The target is BnaA08g20020D, a protein from the plant tribe Brassiceae; the sequence used may be just one domain of it. The site is a largely helical surface of leucines and isoleucines bordered by polar residues, and the binder is a 71-residue, two-helix minibinder. Nothing here is measured: the structures are modelled, and every effect on binding is a computational judgment of the predicted interface.

Target sequence: MSSRRSSRSRQSGSSRISDDQISDLVTKLQHLIPELRRRRSDKVSASKVLQETCNYIRNLHREVDDLSDRLSELLASTDDDSAEAAIIRSLLNY

Starting binder: MEEIIKELLKYLREVLKKAESLEDQIKRLRKKNDTDDPAKREAIFEILEAAASRVRILRQSVEFLEEVLED

The predicted pose of the binder on its target:
């Protein structure tokens, strides 16, 4: 049983995640995340809900980074010592 | 449970800040590049519209998770 200590050493006593608390959280998250709304709520585990929530947030992060990359690519389309390049540099320094 | 949601909220708020910064940068670019050709102007507008949409979604998600933590 020594492995128990190393894997859960920072549980910290007074706060314990129960299945009831997780189930309530799962229900609330299902209304937020469309992919989870399509699932039958009586069959979804808390671990799966948390995984899908992380995936949802990670996807939003990826979409924002993709938009930033698209903007950078658009601005680089005329990347020379032109007045346009100077304007772009001024906007980035702002 | 609450600890996990708090960590997700922290991460989600960082993504929101990135999206808001991107939206602001694009708005400034539009105002300074009135001499661009129409195709480039349209592309910038499409990116702005997408960024604004992501900001709205992120704010709604943040507000929802904050309400979950209050309950």
């Amino acid at each position: 049983m020594s492995s128990r200590r190393s894997s859960r050493s920072r549980q910290s006593g007074s706060s314990r995640i129960s299945d009831d608390q997780i189930s309530d959280l799962v229900t609330k998250l299902q209304h937020l995340i469309p992919e989870l709304r399509r699932r039958r709520s009586d069959k979804v585990s808390a671990s799966k809900v948390l995984q899908e929530t992380c995936n949802y947030i990670r996807n939003l992060h990826r979409e924002v980074d993709d938009l930033s990359d698209r903007l950078s690519e658009l601005l680089a389309s005329t990347d020379d010592d032109s007045a346009e390049a100077a304007i772009i540099r001024s906007l980035l320094n702002y | 449970m609450e600890e996990i949601i708090k960590e997700l909220l922290k991460y989600l708020r960082e993504v929101l800040k990135k999206a808001e910064s991107l939206e602001d940068q694009i708005k400034r670019l539009r105002k300074k590049n009135d001499t661009d050709d129409p195709a480039k102007r349209e592309a910038i507008f499409e990116i702005l519209e997408a960024a604004a949409s992501r900001v709205r979604i992120l704010r709604q998600s943040v507000e929802f998770l904050e309400e979950v933590l209050e309950d």

All mutations are in the binder, and each variant is built on, and compared with, the best design so far.

## Variant 1: positions 1 and 18

M1H with K18Q is predicted to impair binding. M1 originally rests on target I17, while K18 hydrogen-bonds to target H61 and forms a salt bridge with target D65. Glutamine lacks the charge for that bridge, a plausible cost, but the variant cannot be placed reliably enough to check.

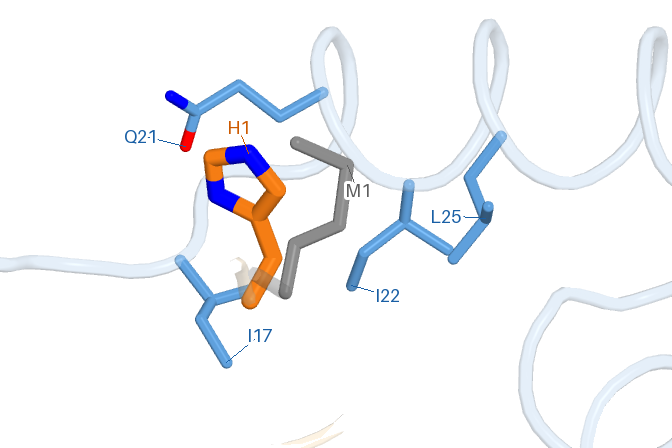
M1H near target I17, Q21, I22 and L25, overlaid on the earlier pose, with the old side chain gray, the new one orange and target residues blue. Each close-up shows one of several predicted models, with close polar atoms joined by dashes; the discussion ignores those that don't recur across predictions.

## Variant 2: small and aliphatic residues

Together, M1L, A19G, I44L and A51D are expected to reduce affinity sharply, and no dependable pose emerges. Glycine removes the methyl group facing target V64 and may loosen the first helix, while aspartate brings charge near target L67. Either could outweigh the milder swaps beside target I17 and L74.

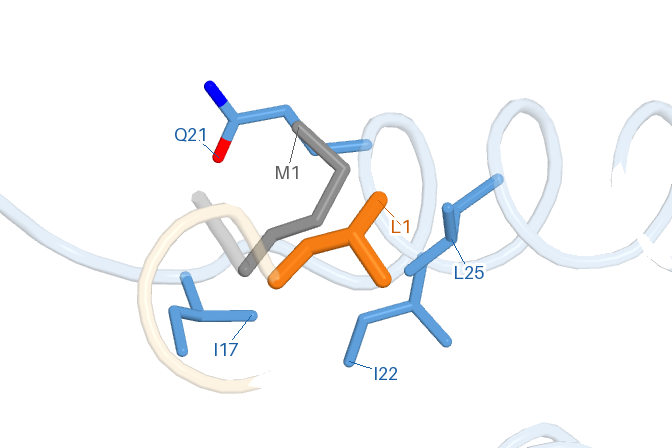
M1L overlaid on the earlier pose, near target I17, Q21, I22 and L25.

## Variant 3: positions 15, 32 and 68

V15I, K32R and V68M are predicted to be neutral. I15 keeps target H61 and adds V64, M68 settles onto target L25 and K28, which valine only grazed, and position 32 stays off the interface. The pose moves, and the added packing brings no evident gain.

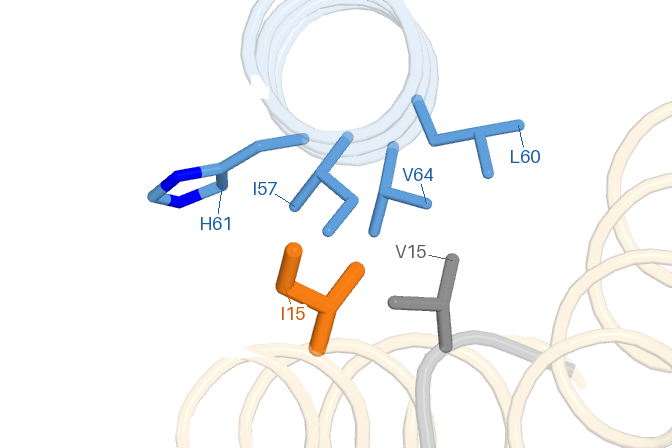
V15I beside target I57, L60, H61 and V64.

## Variant 4: positions 8, 51, 64 and 71

The set L8A, A51V, F64A and D71N is expected to leave affinity about the same. A8 loses most of leucine's packing on target T53, C54 and I57. A64 keeps target K28 but releases L29 and L32, and N71 gives up the salt bridge to target K28. In the shifted pose, V51 meets target L67 and M1 moves from target I17 to I22 and S47, which may compensate.

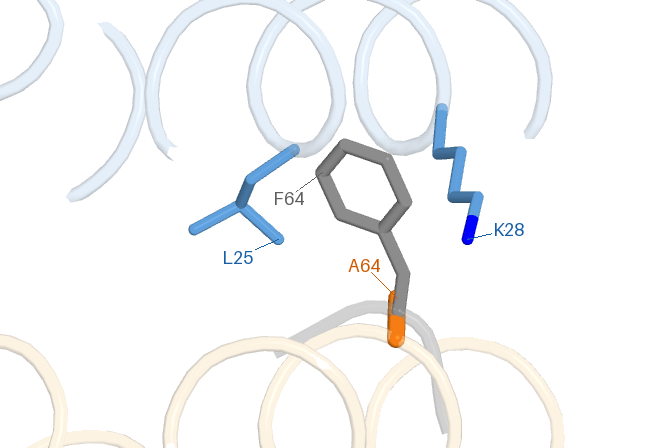
F64A near target L25 and K28, with the old binder overlaid on the new pose.

## Variant 5: positions 29, 50, 54 and 58

L29Y, A50V, R54K and L58D are predicted to be strongly deleterious. The original residues contact target L75, L67, E63 and L60, respectively; the variant has no trustworthy pose. My main suspect is D58, since burying a carboxylate against leucine costs hydration without supplying a partner.

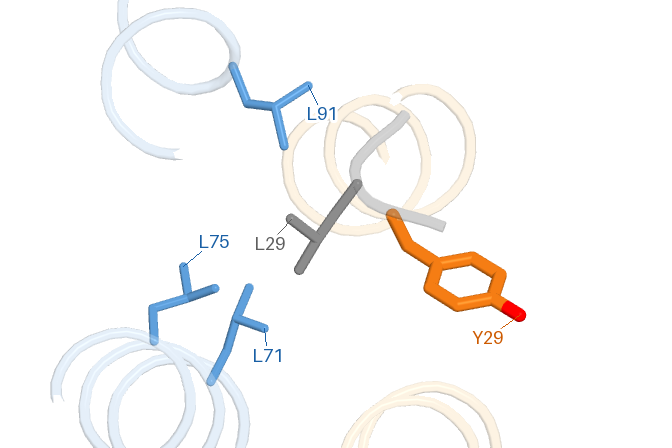
L29Y overlaid on the earlier pose, near target L71, L75 and L91.

## Variant 6: positions 47 and 68

I47F with V68A is expected to enhance affinity greatly. Like isoleucine, F47 covers target L67 and R70, but it trades target L71 for L74. A68 packs on target L25, which valine scarcely reached, and makes a backbone hydrogen bond with target Q21. The pose shifts, bringing I5 onto target L50 and M1 onto target I22 and S47. A broad ring at one end and a small residue at the other may seat the helix better. Both are carried forward.

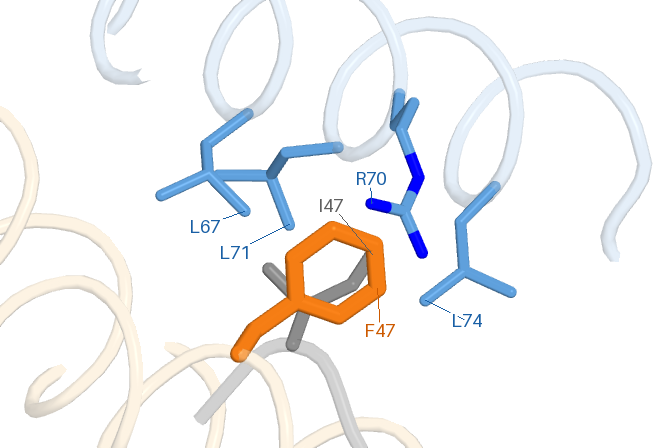
I47F among target L67, R70, L71 and L74.

## Variant 7: positions 29 and 65

Combining L29I and L65Y is predicted to hurt considerably. I29 adds target L71 and I88 to the existing L75 contact, and Y65 leaves target L25 for L29 and T53. The contacts don't readily explain so large a drop, though tyrosine's hydroxyl may be poorly satisfied in these mostly nonpolar surroundings.

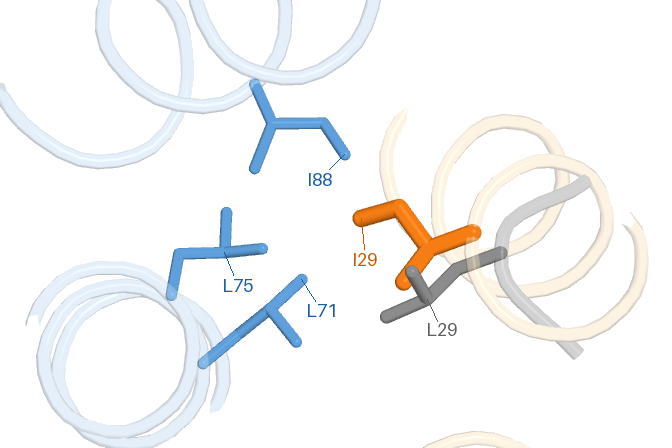
L29I near target L71, L75 and I88, with the old binder overlaid on the new pose.

## Variant 8: positions 2, 11, 18 and 58

E2S, Y11F, K18R and L58E are expected to impair binding severely, leaving the pose uncertain. E2 had contacted target I17, and Y11 had hydrogen-bonded to target H61 while lying against target I57 and R58. Phenylalanine lacks that hydroxyl, and although R18 keeps its charge, E58 puts an acid where leucine met target I57 and L60.

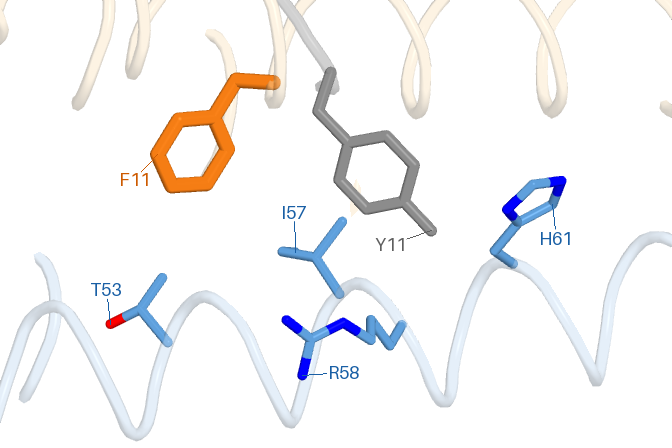
Y11F overlaid on the earlier pose, near target T53, I57, R58 and H61.

## Variant 9: positions 4, 29 and 64

The prediction for I4V, L29E and F64M is deleterious. V4 sits more closely on target L50, but E29 now presents a charged side chain to target L75. M64 keeps target L32 and loses K28. Elsewhere, D71 approaches target D24, so repulsion may contribute.

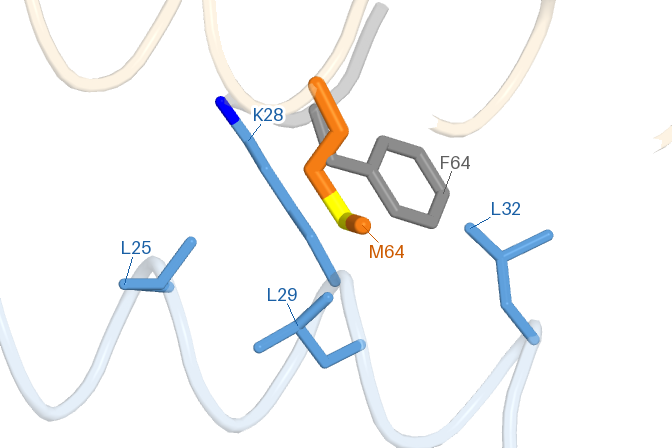
F64M beside target L25, K28, L29 and L32.

## Variant 10: positions 2, 29, 47 and 50

E2L, L29W, F47Y and A50L are expected to reduce affinity. L2 loses glutamate's hydrogen bond to the backbone of target I17. W29 spreads from target L75 to L74 and E84, L50 stays on target L67, and Y47 trades target R70 and L74 for L71 and L91, hydrogen-bonding to the target backbone. The added bulk may force the accompanying shift into a less favorable pose.

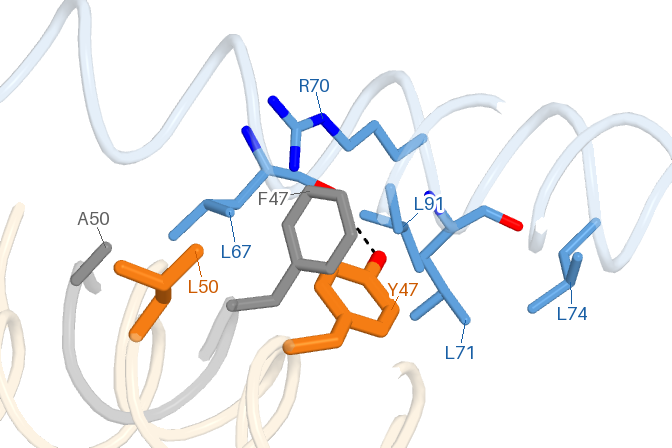
F47Y and A50L near target L67, R70, L71, L74 and L91.

## Variant 11: positions 18, 28, 51 and 68

With K18S, R28V, A51L and A68Q, predicted affinity falls steeply and no convincing pose remains. Serine cannot replace lysine's salt bridge to target D65, and glutamine is polar where alanine met target L25. Positions 28 and 51 had only brushed target L91 and L67, making them less obvious suspects.

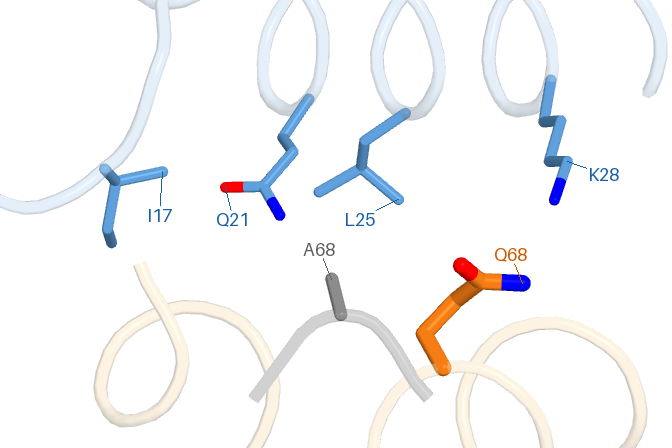
A68Q near target I17, Q21, L25 and K28.

## Variant 12: positions 15, 22, 54 and 68

V15A, L22M, R54A and A68N are also expected to hurt badly. Without a reliable pose, the causes are conjecture. A15 offers less surface to target H61, M22 alters the shape facing target L67 and S68, A54 cannot pair with target E63, and N68 again places an amide beside target L25.

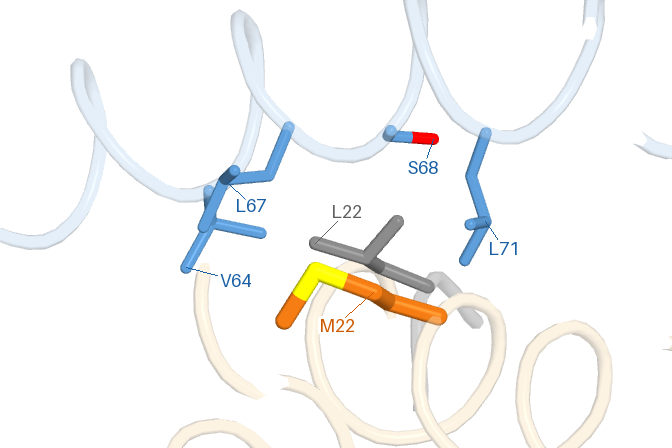
L22M beside target V64, L67, S68 and L71.

## Variant 13: the first helix

Y11S, E14S, K18Q and D24S are predicted to impair binding markedly. S11 only skims target I57, losing tyrosine's packing and its hydrogen bond to target H61. Q18 still bonds to target H61 but drops the D65 salt bridge. Positions 14 and 24 make no consistent contact before or after, so the losses at 11 and 18 look more likely to matter.

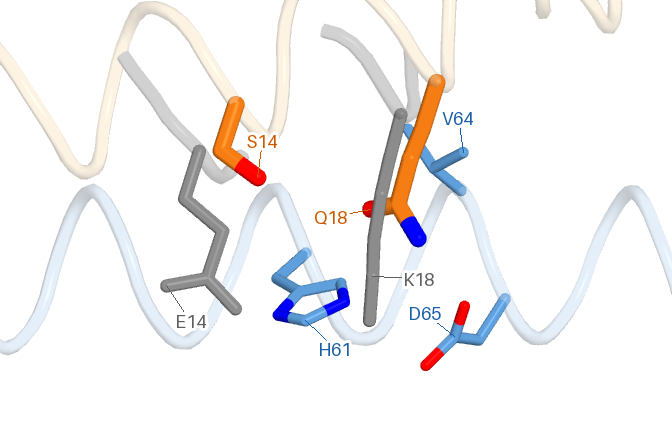
K18Q and E14S, shown with target H61, V64 and D65.

## Variant 14: positions 38, 61 and 64

P38G, S61L and F64A are predicted to be beneficial. Serine barely reached target L32, whereas L61 packs against target L32, I33 and Y56, a patch well suited to a nonpolar side chain. A64 retains target K28 and releases L32, so leucine may be taking over from the lost ring. G38 lies in a loop, off the interface. All three are kept.

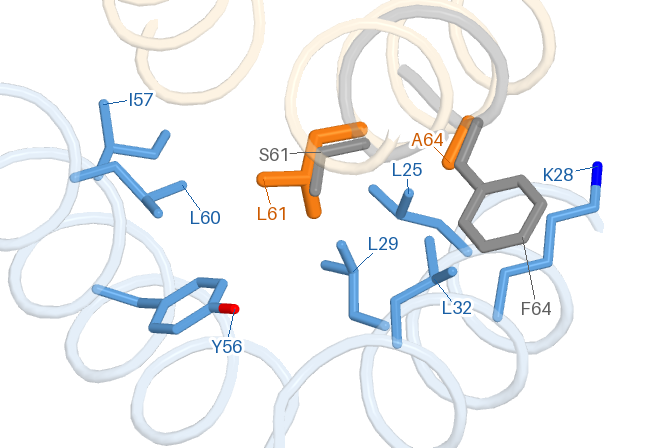
S61L and F64A beside target L25, K28, L29, L32, Y56, I57 and L60.

## Variant 15: the second helix and tail

F45R, S53A, L65F and D71N are expected to help. Leucine at 65 packed on target L25; phenylalanine also reaches target L29, L50 and T53, without the hydroxyl tyrosine brought. N71 gains a backbone hydrogen bond with target Q21, while positions 45 and 53 stay clear of the target. F65 is the likeliest contributor, though it is never tested alone. This becomes the best design so far.

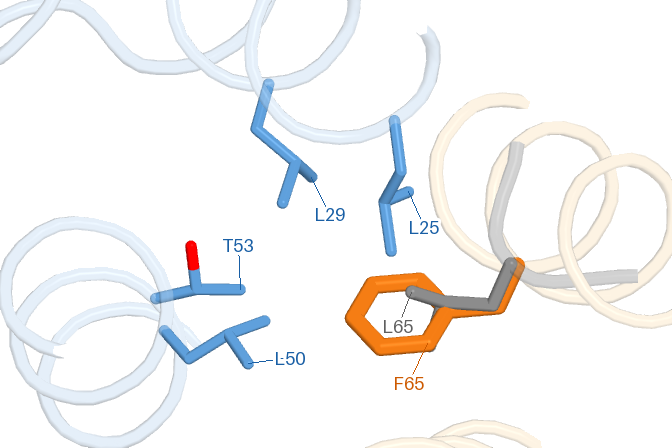
L65F among target L25, L29, L50 and T53.

## Variant 16: positions 1 and 22

M1L with L22W is predicted to weaken binding. L1 keeps target I22 and L50 but loses S47. W22 adds target V64 and L71 to leucine's contacts and hydrogen-bonds to target S68. However, K18 loses its bond to target H61 and F65 leaves target L50, suggesting that local gains disturb the wider fit.

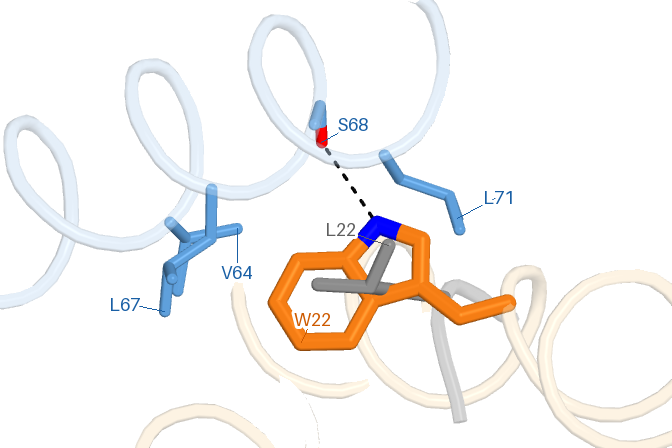
L22W beside target V64, L67, S68 and L71.

## What the target favors

Variant 15 is the best overall, with a confidently modelled interface and far better predicted binding than the start. It carries P38G, F45R, I47F, S53A, S61L, F64A, L65F, V68A and D71N.

Final binder: MEEIIKELLKYLREVLKKAESLEDQIKRLRKKNDTDDGAKREAIREFLEAAAARVRILRQLVEAFEEALEN

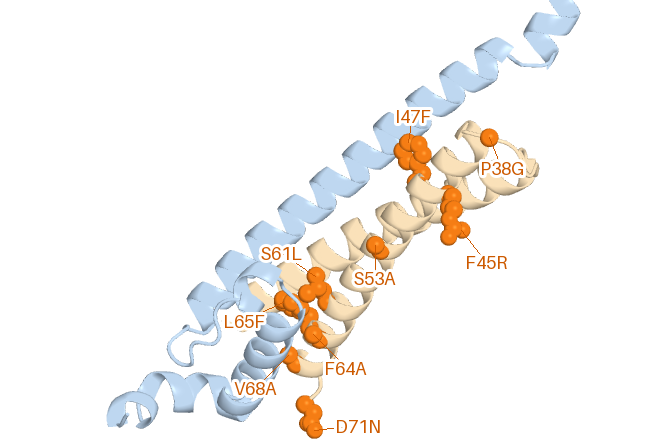
The final complex, with the target pale blue, the binder pale orange and side chains that differ from the start as orange spheres.

Because mutations always come in groups, single-position preferences are inferences. On the binder's second helix, the predictions favor phenylalanine at 47 against target L67, R70 and L74, leucine at 61 against target L32, I33 and Y56, and phenylalanine at 65 between target L25, L29, L50 and T53. Alanine suits 68 and is accepted at 64.

They also favor keeping the binder's polar anchors: Y11 at target H61, K18 at target H61 and D65, and R54 at target E63. Binder M1, L22, L29 and L58 supply nonpolar packing, and every variant replacing one is predicted to bind less well. The changes to avoid are acids facing the target's leucines, amides at 68, hydroxyls on the rings at 47 and 65, and bulk added merely to make more contacts.